# Fitting a nanobody to an anti-sigma factor antagonist

The surface this nanobody covers is a patch of helices and loops on an anti-sigma factor antagonist from Bacillota, where tyrosines and aliphatic side chains lie among serines and acidic residues.

Target sequence: MTSNFIVENNLVTVTLTGSIYVEDAAGLREQLIGYIDEGYSRFLINVARVDYIDSSGLGVLVAIHKRAVQSNGKVIIKGLTGVVKELFELTRLNKVFELQ

Starting nanobody: QVQLQESGGGLVQPGGSLRLSCAASGFTISDYSMYWVRQAPEKGLEWVSTIRAKTGATYYKDSVKGRFTVSRDNAKNTLYLQMNSLKPEDAAQYYCATWILSGGEYSEYRGQGTQVTVSS

Modelled complex:
């Protein structure tokens, strides 16, 4: 899994590529929590190039969503397609996140 | 207890065939979408194929379309992956996976995997 972070104004844009598996989820969580600790609460997470995501990866996104909402922000998920879209629908996370 | 056990991996020559099996227990496989995923050394998981709950509709990663076929035998509670025309890039540890509702949340379950090696 590779990740690219762009910070512009108060928005953290994250582009994820590959798969989000248990070993990747911990690193991703640490990076996103770092931005939250710096006071960012608005995130755009582009998953268009994500091939597969496990429950650890979904858990990271949910945790960041909860933290962002607590700070009057939000997490927008962009680029849901294929298996990742199916998994969001199965877990009802398509109803939790704002989608773009 | 939900358990998944993959088998049928091995060593084949390029162009060869293998059939992987995934014996499931603790749930009825036709009630849940089933997935084949694979992992090559020092790489992340790669989705390979899905067979949908109930309908049995099948989906494949583009690089395996026409070469791989996912199926299930509901009487044996077993998922299969028929792999034909194998290439060196198909060499990986193959896992079957499913997402099951437990305690109000869906969680992924995955077996220990079975190794596919394609000699060059």
């Amino acid at each position: 899994m590779t990740s690219n972070f762009i910070v512009e104004n108060n928005l953290v844009t994250v582009t994820l590529t590959g798969s989000i598996y248990v070993e990747d989820a911990a690193g991703l969580r640490e990076q996103l929590i770092g931005y939250i600790d710096e006071g960012y609460s608005r995130f755009l997470i582009n998953v268009a190039r994500v091939d597969y995501i496990d429950s650890s990866g979904l858990g990271v996104l949910v945790a960041i969503h909860k933290r962002a909402v607590q700070s009057n922000g939000k997490v927008i998920i962009k680029g849901l397609t294929g298996v990742v879209k199916e998994l969001f629908e199965l877990t009802r996370l398509n109803k939790v996140f704002e989608l773009q | 207890q939900v358990q998944l056990q993959e088998s049928g991996g091995g060593l084949v020559q390029p162009g060869g065939s293998l059939r992987l099996s995934c014996a499931a227990s603790g749930f009825t496989i036709s009630d849940y979408s089933m997935y084949w995923v694979r992992q090559a050394p020092e790489k992340g998981l790669e989705w390979v194929s899905t067979i949908r709950a109930k309908t049995g509709a099948t989906y494949y990663k583009d690089s395996v379309k026409g070469r791989f076929t996912v199926s299930r035998d509901n009487a044996k509670n077993t998922l299969y992956l028929q792999m034909n025309s194998l290439k060196p890039e198909d060499a990986a540890q193959y896992y079957c996976a499913t997402w099951i509702l437990s305690g109000g949340e869906y969680s992924e379950y995955r077996g220990q995997g079975t190794q596919v090696t394609v000699s060059s």

All structures and binding effects here are computed, not measured. Numbering runs sequentially along each chain, without an antibody scheme. Each variant makes swaps in the template, the best nanobody so far. Target residues are always labelled as such, and CDR1 to CDR3 are the nanobody's variable loops.

## 1. I100L, Y106A, S107A, E108K

Q: In CDR3, Y106 rests against target L90 and T91, E108 hydrogen-bonds to target Y52 beside target D54, and I100 and S107 make no lasting contact. What do I100L, Y106A, S107A and E108K do?

A: Predicted affinity decreases, and no reliable pose emerges. Losing the ring at 106 may outweigh any benefit from a positive charge near target D54, but the effects cannot be separated.

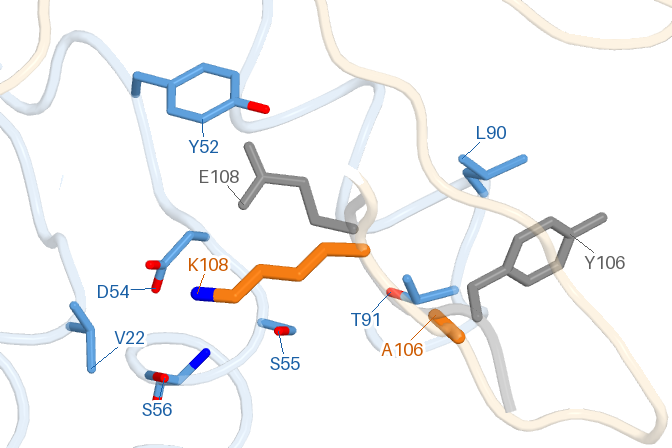
E108K and Y106A overlaid on the template's pose near target D54, L90 and T91, with old side chains gray, new ones orange and target residues blue. In every panel, a dashed line is a polar contact in that particular model; the description keeps to bonds found in a majority of the models.

## 2. R52Q, E108D

Q: R52 in CDR2 forms a salt bridge with target E86, while E108 lies against target Y52 and the like-charged target D54. How do R52Q and E108D fare?

A: The modelled interface improves, and this becomes the template. Q52 only grazes target E86. D108 remains near target D54 but now hydrogen-bonds to target S55, which may compensate for the lost bridge.

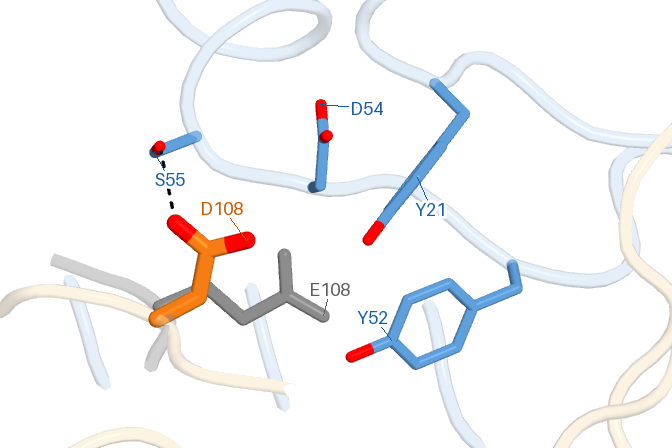
E108D beside target Y52, D54 and S55.

## 3. W99P, Y106A

Q: W99 in CDR3 hydrogen-bonds to target Y52 and nestles among target D54, S55, L58, L87, L90 and T91. Y106 meets target T91. What follows from W99P and Y106A?

A: The variant is far less likely to bind, by the model. Its placement is uncertain, plausibly because removing both aromatic side chains leaves little to cover the target's leucines.

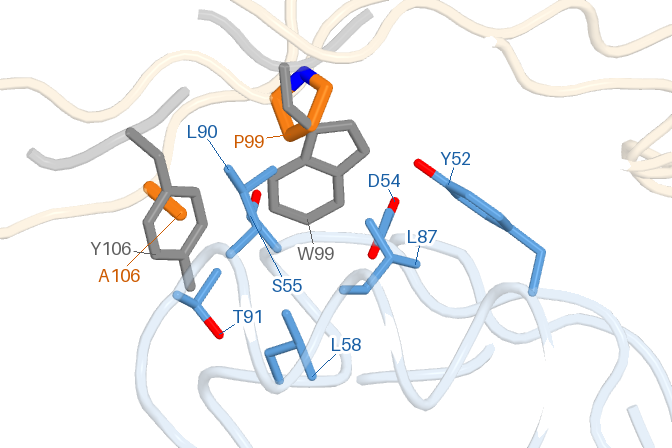
W99P and Y106A near target Y52, L87, L90 and T91.

## 4. T50N, W99Y

Q: T50 in CDR2 brushes target V83, and W99 spans target Y52 and the leucine patch. What about T50N with W99Y?

A: The pair is computed to be strongly unfavorable, with no dependable pose. Tyrosine may not match tryptophan's reach, though the more polar asparagine could also be responsible.

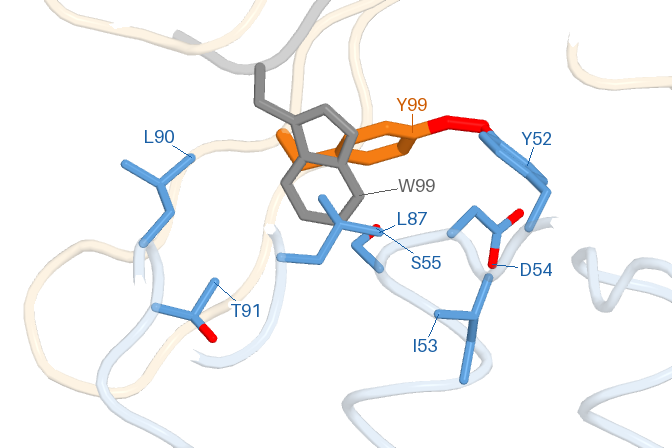
W99Y among target Y52, S55, L87 and L90.

## 5. Q52R, L101P, S107T, D108E

Q: Q52 grazes target E86, D108 bonds to target S55, and CDR3's L101 and S107 have no regular partner. What happens with the reversions Q52R and D108E, plus L101P and S107T?

A: This variant is predicted to bind worse and cannot be placed reliably. The longer acid may lose the serine bond, or proline may distort the loop.

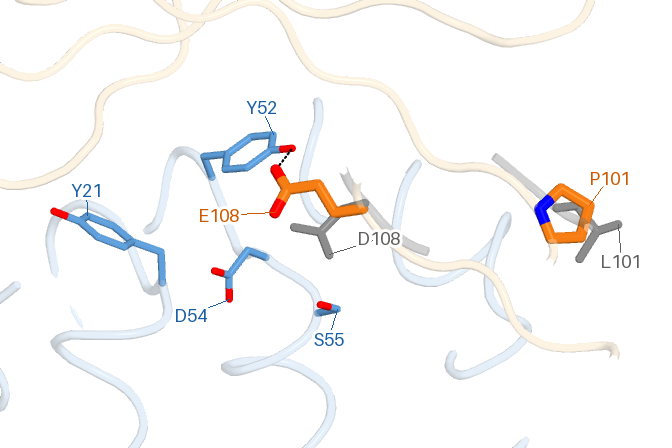
D108E and L101P, with target Y52, D54 and S55.

## 6. Y106R

Q: Y106 leans on target T91. What does Y106R do alone?

A: Predicted affinity decreases sharply, leaving no clear pose. This isolated swap suggests that the largely nonpolar surface here suits an aromatic ring better than a flexible, charged chain.

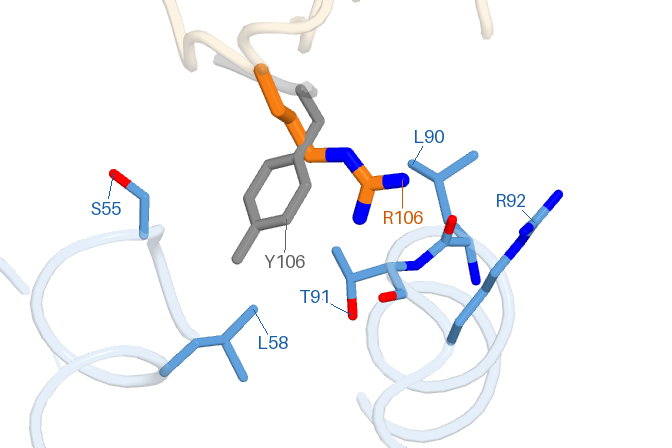
Y106R overlaid on the template's pose near target L90, T91 and R92.

## 7. T50Y, W99I

Q: T50 lightly contacts target V83, while W99 covers the target's leucines and bonds to target Y52. How does the model treat T50Y with W99I?

A: The modelled interface deteriorates greatly, and the pose is unresolved. Isoleucine is hydrophobic but lacks tryptophan's breadth and hydrogen-bond donor, and tyrosine may crowd position 50.

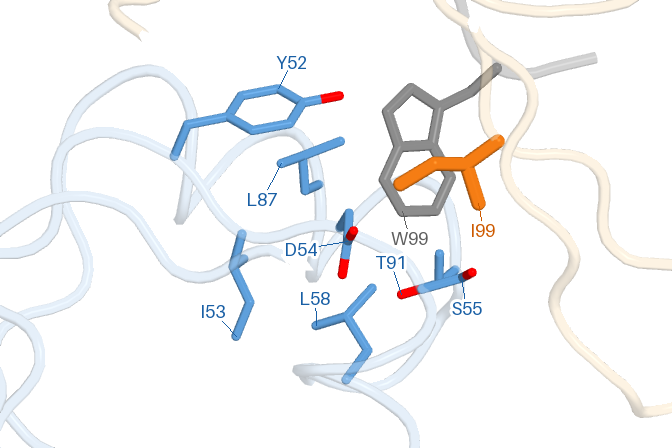
W99I facing target Y52, L58 and L87.

## 8. W99D

Q: W99 touches target D54 as well as the leucines. What is the effect of W99D?

A: The nanobody is predicted to bind much worse, without a settled pose. Aspartate probably gives up the ring's packing while putting a negative charge near nonpolar residues and another acid.

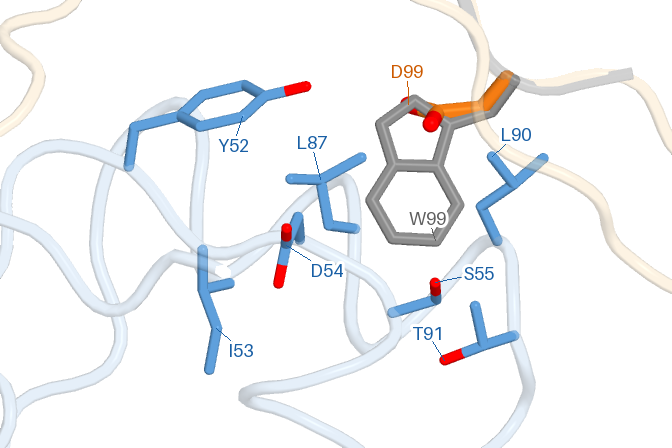
W99D overlaid on the template's pose near target D54, L87 and L90.

## 9. W99F, Y106N

Q: W99 bonds to target Y52, and both it and Y106 contact target T91. Where do W99F and Y106N lead?

A: Binding becomes far less likely, by the model, and no trustworthy pose appears. Phenylalanine cannot make that hydrogen bond, and asparagine removes the ring at 106. Either could matter.

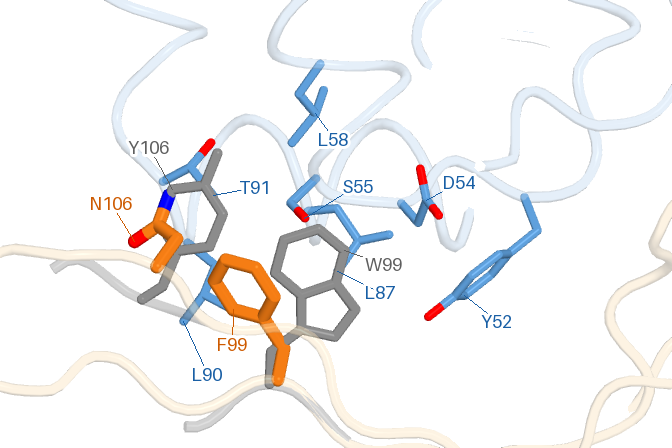
W99F and Y106N overlaid on the template's pose near target Y52, L90 and T91.

## 10. S33H, L101K

Q: In this template, neither S33 in CDR1 nor L101 in CDR3 consistently touches the target. What do S33H and L101K change?

A: Predicted affinity increases, and both swaps carry forward. Neither new residue makes a lasting contact, so the contacts do not explain the gain.

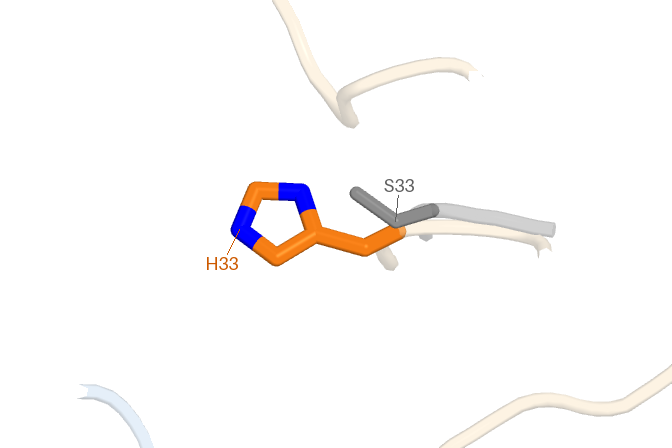
S33H, with no target residue close enough to draw.

## 11. Q52R, W99P, Y106W, S107T

Q: Q52 grazes target E86, W99 holds target Y52 and the leucine patch, Y106 lies on target L90 and T91, and S107 brushes target S55. What comes of Q52R, W99P, Y106W and S107T?

A: The combination is computed to be favorable and becomes the template. R52 regains the salt bridge to target E86, and W106 covers target L90 and T91. P99 only skims target S55 and L90, and T107 skims that same serine.

The pose also shifts. H33 now hydrogen-bonds to target Y52 and meets target L87 and L90. Meanwhile Y35 leaves target V83, V37 leaves target Y52, and L45 loses its backbone bond to target S19. Proline accompanies alanine at 106 in variant 3, so the large ring and restored bridge here may be what makes W99 dispensable, though no swap is isolated.

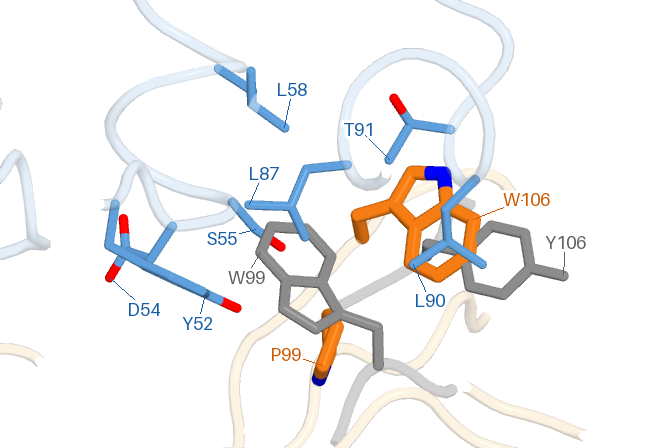
W99P and Y106W near target S55, L90 and T91.

## 12. Y35S

Q: Y35 in CDR1 now presses against target Y52. How does Y35S fare?

A: The modelled interface improves greatly, giving a new template. S35 scarcely reaches target Y52. Framework residue W47 trades a backbone hydrogen bond with target Y21 for one with target S19, and H33 loses its bond to target Y52 and its contact with target L87. The smaller side chain may let the shifted surfaces settle together.

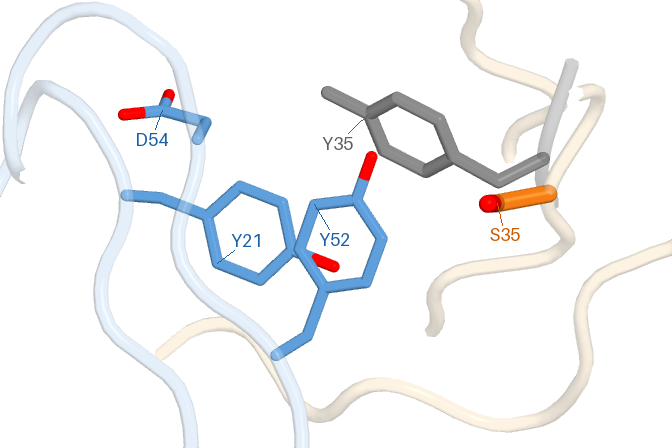
Y35S near target Y21, Y52 and D54.

## 13. S35Y, G104N, W106A, D108W

Q: S35 skims target Y52, CDR3's G104 has no steady partner, W106 covers target L90 and T91, and D108 bonds to the side chain and backbone of target S55. What do S35Y, G104N, W106A and D108W do?

A: Predicted affinity decreases steeply, with no credible pose. Renewed bulk at 35, lost packing at 106 and lost hydrogen bonds at 108 are all plausible causes.

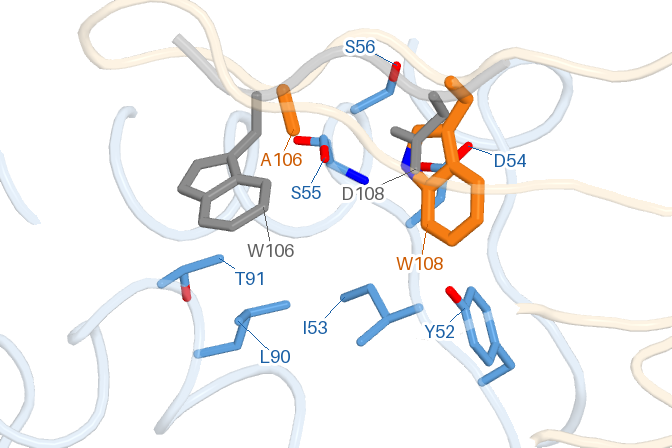
D108W and W106A overlaid on the template's pose near target S55, L90 and T91.

## 14. P99W, D108E

Q: P99 lightly touches target Y52, S55 and L90, while D108 grips target S55. What if P99W and D108E restore the starting residues?

A: The variant is predicted to bind far worse. W99 recovers its broad packing, both new residues hydrogen-bond to target Y52, and W106 gains a bond to the backbone of target L90. However, the bonds to target S55 disappear, along with H33's contact with target L90, V37's with target Y21 and R110's salt bridge to target E23. Rich local contacts seem to come at the expense of the wider fit.

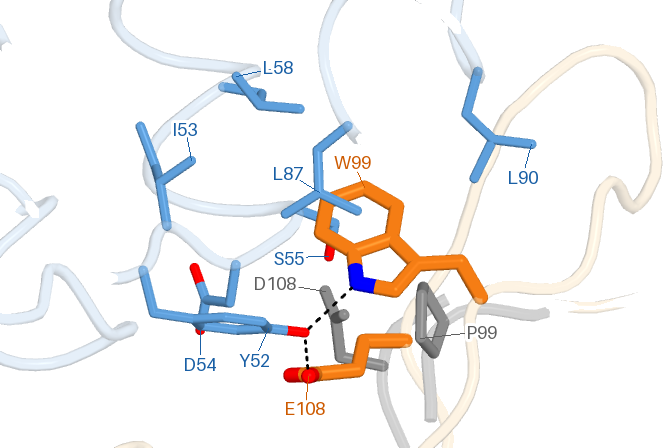
P99W and D108E among target Y52, D54, S55 and L90.

## 15. S35P, D108S

Q: S35 sits at the edge of target Y52, and D108 lies against target D54 and S55. What about S35P with D108S?

A: These swaps are computed to be highly unfavorable, and the pose is indeterminate. Serine may be too short to keep aspartate's hydrogen bonds, or proline may disturb the backbone.

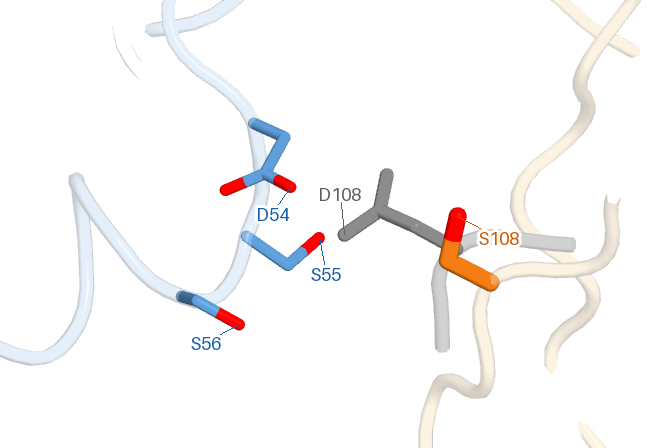
D108S overlaid on the template's pose beside target D54, S55 and S56.

## 16. T50I

Q: T50 now sits against target V83. What does T50I do?

A: By the model, the nanobody is much less likely to bind, and it finds no convincing pose. Although isoleucine suits valine chemically, this spot may lack room for it or depend on threonine's hydroxyl.

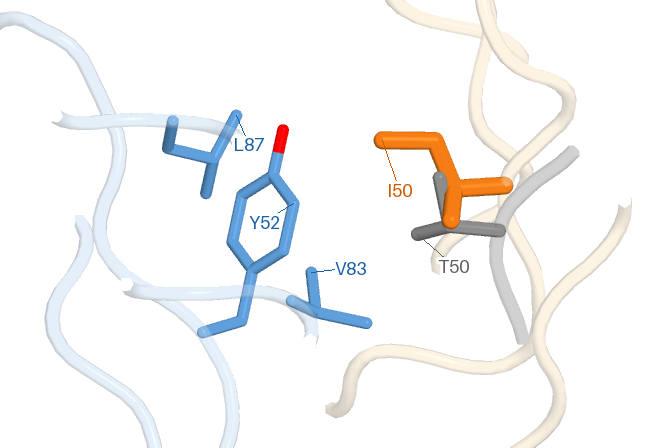
T50I near target Y52, V83 and L87.

## What the target wants

The best design is variant 12, which has a confidently modelled interface and is predicted to bind far better than the start. It carries S33H, Y35S, W99P, L101K, Y106W, S107T and E108D.

Final nanobody: QVQLQESGGGLVQPGGSLRLSCAASGFTISDYHMSWVRQAPEKGLEWVSTIRAKTGATYYKDSVKGRFTVSRDNAKNTLYLQMNSLKPEDAAQYYCATPIKSGGEWTDYRGQGTQVTVSS

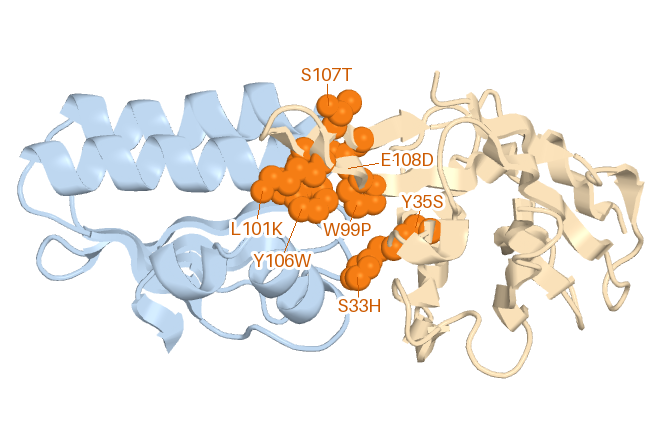
The final complex, with the target pale blue, the binder pale orange and side chains that differ from the start as orange spheres.

The predictions favor an aromatic residue at 106 over target L90 and T91, and aspartate at 108 bonding to target S55, despite the neighboring acid. In the final pose, they favor a small serine at 35 beside target Y52 and threonine at 50 against target V83.

Around these, R52, K61 and R110 form salt bridges with target E86, D51 and E23, respectively. The nonpolar framework residues V37 and L45 cover target Y21, and W47 covers target Y52 and V83. Y59 adds packing and a hydrogen bond at target E86, while H33 meets target L90.

Position 99 depends on context: tryptophan appears to anchor the early pose, whereas proline fits the later one. The predictions argue against removing both aromatics at 99 and 106, introducing aspartate at 99 or arginine at 106, enlarging 35 or 50 in the final pose, and chasing local contacts at the cost of those elsewhere.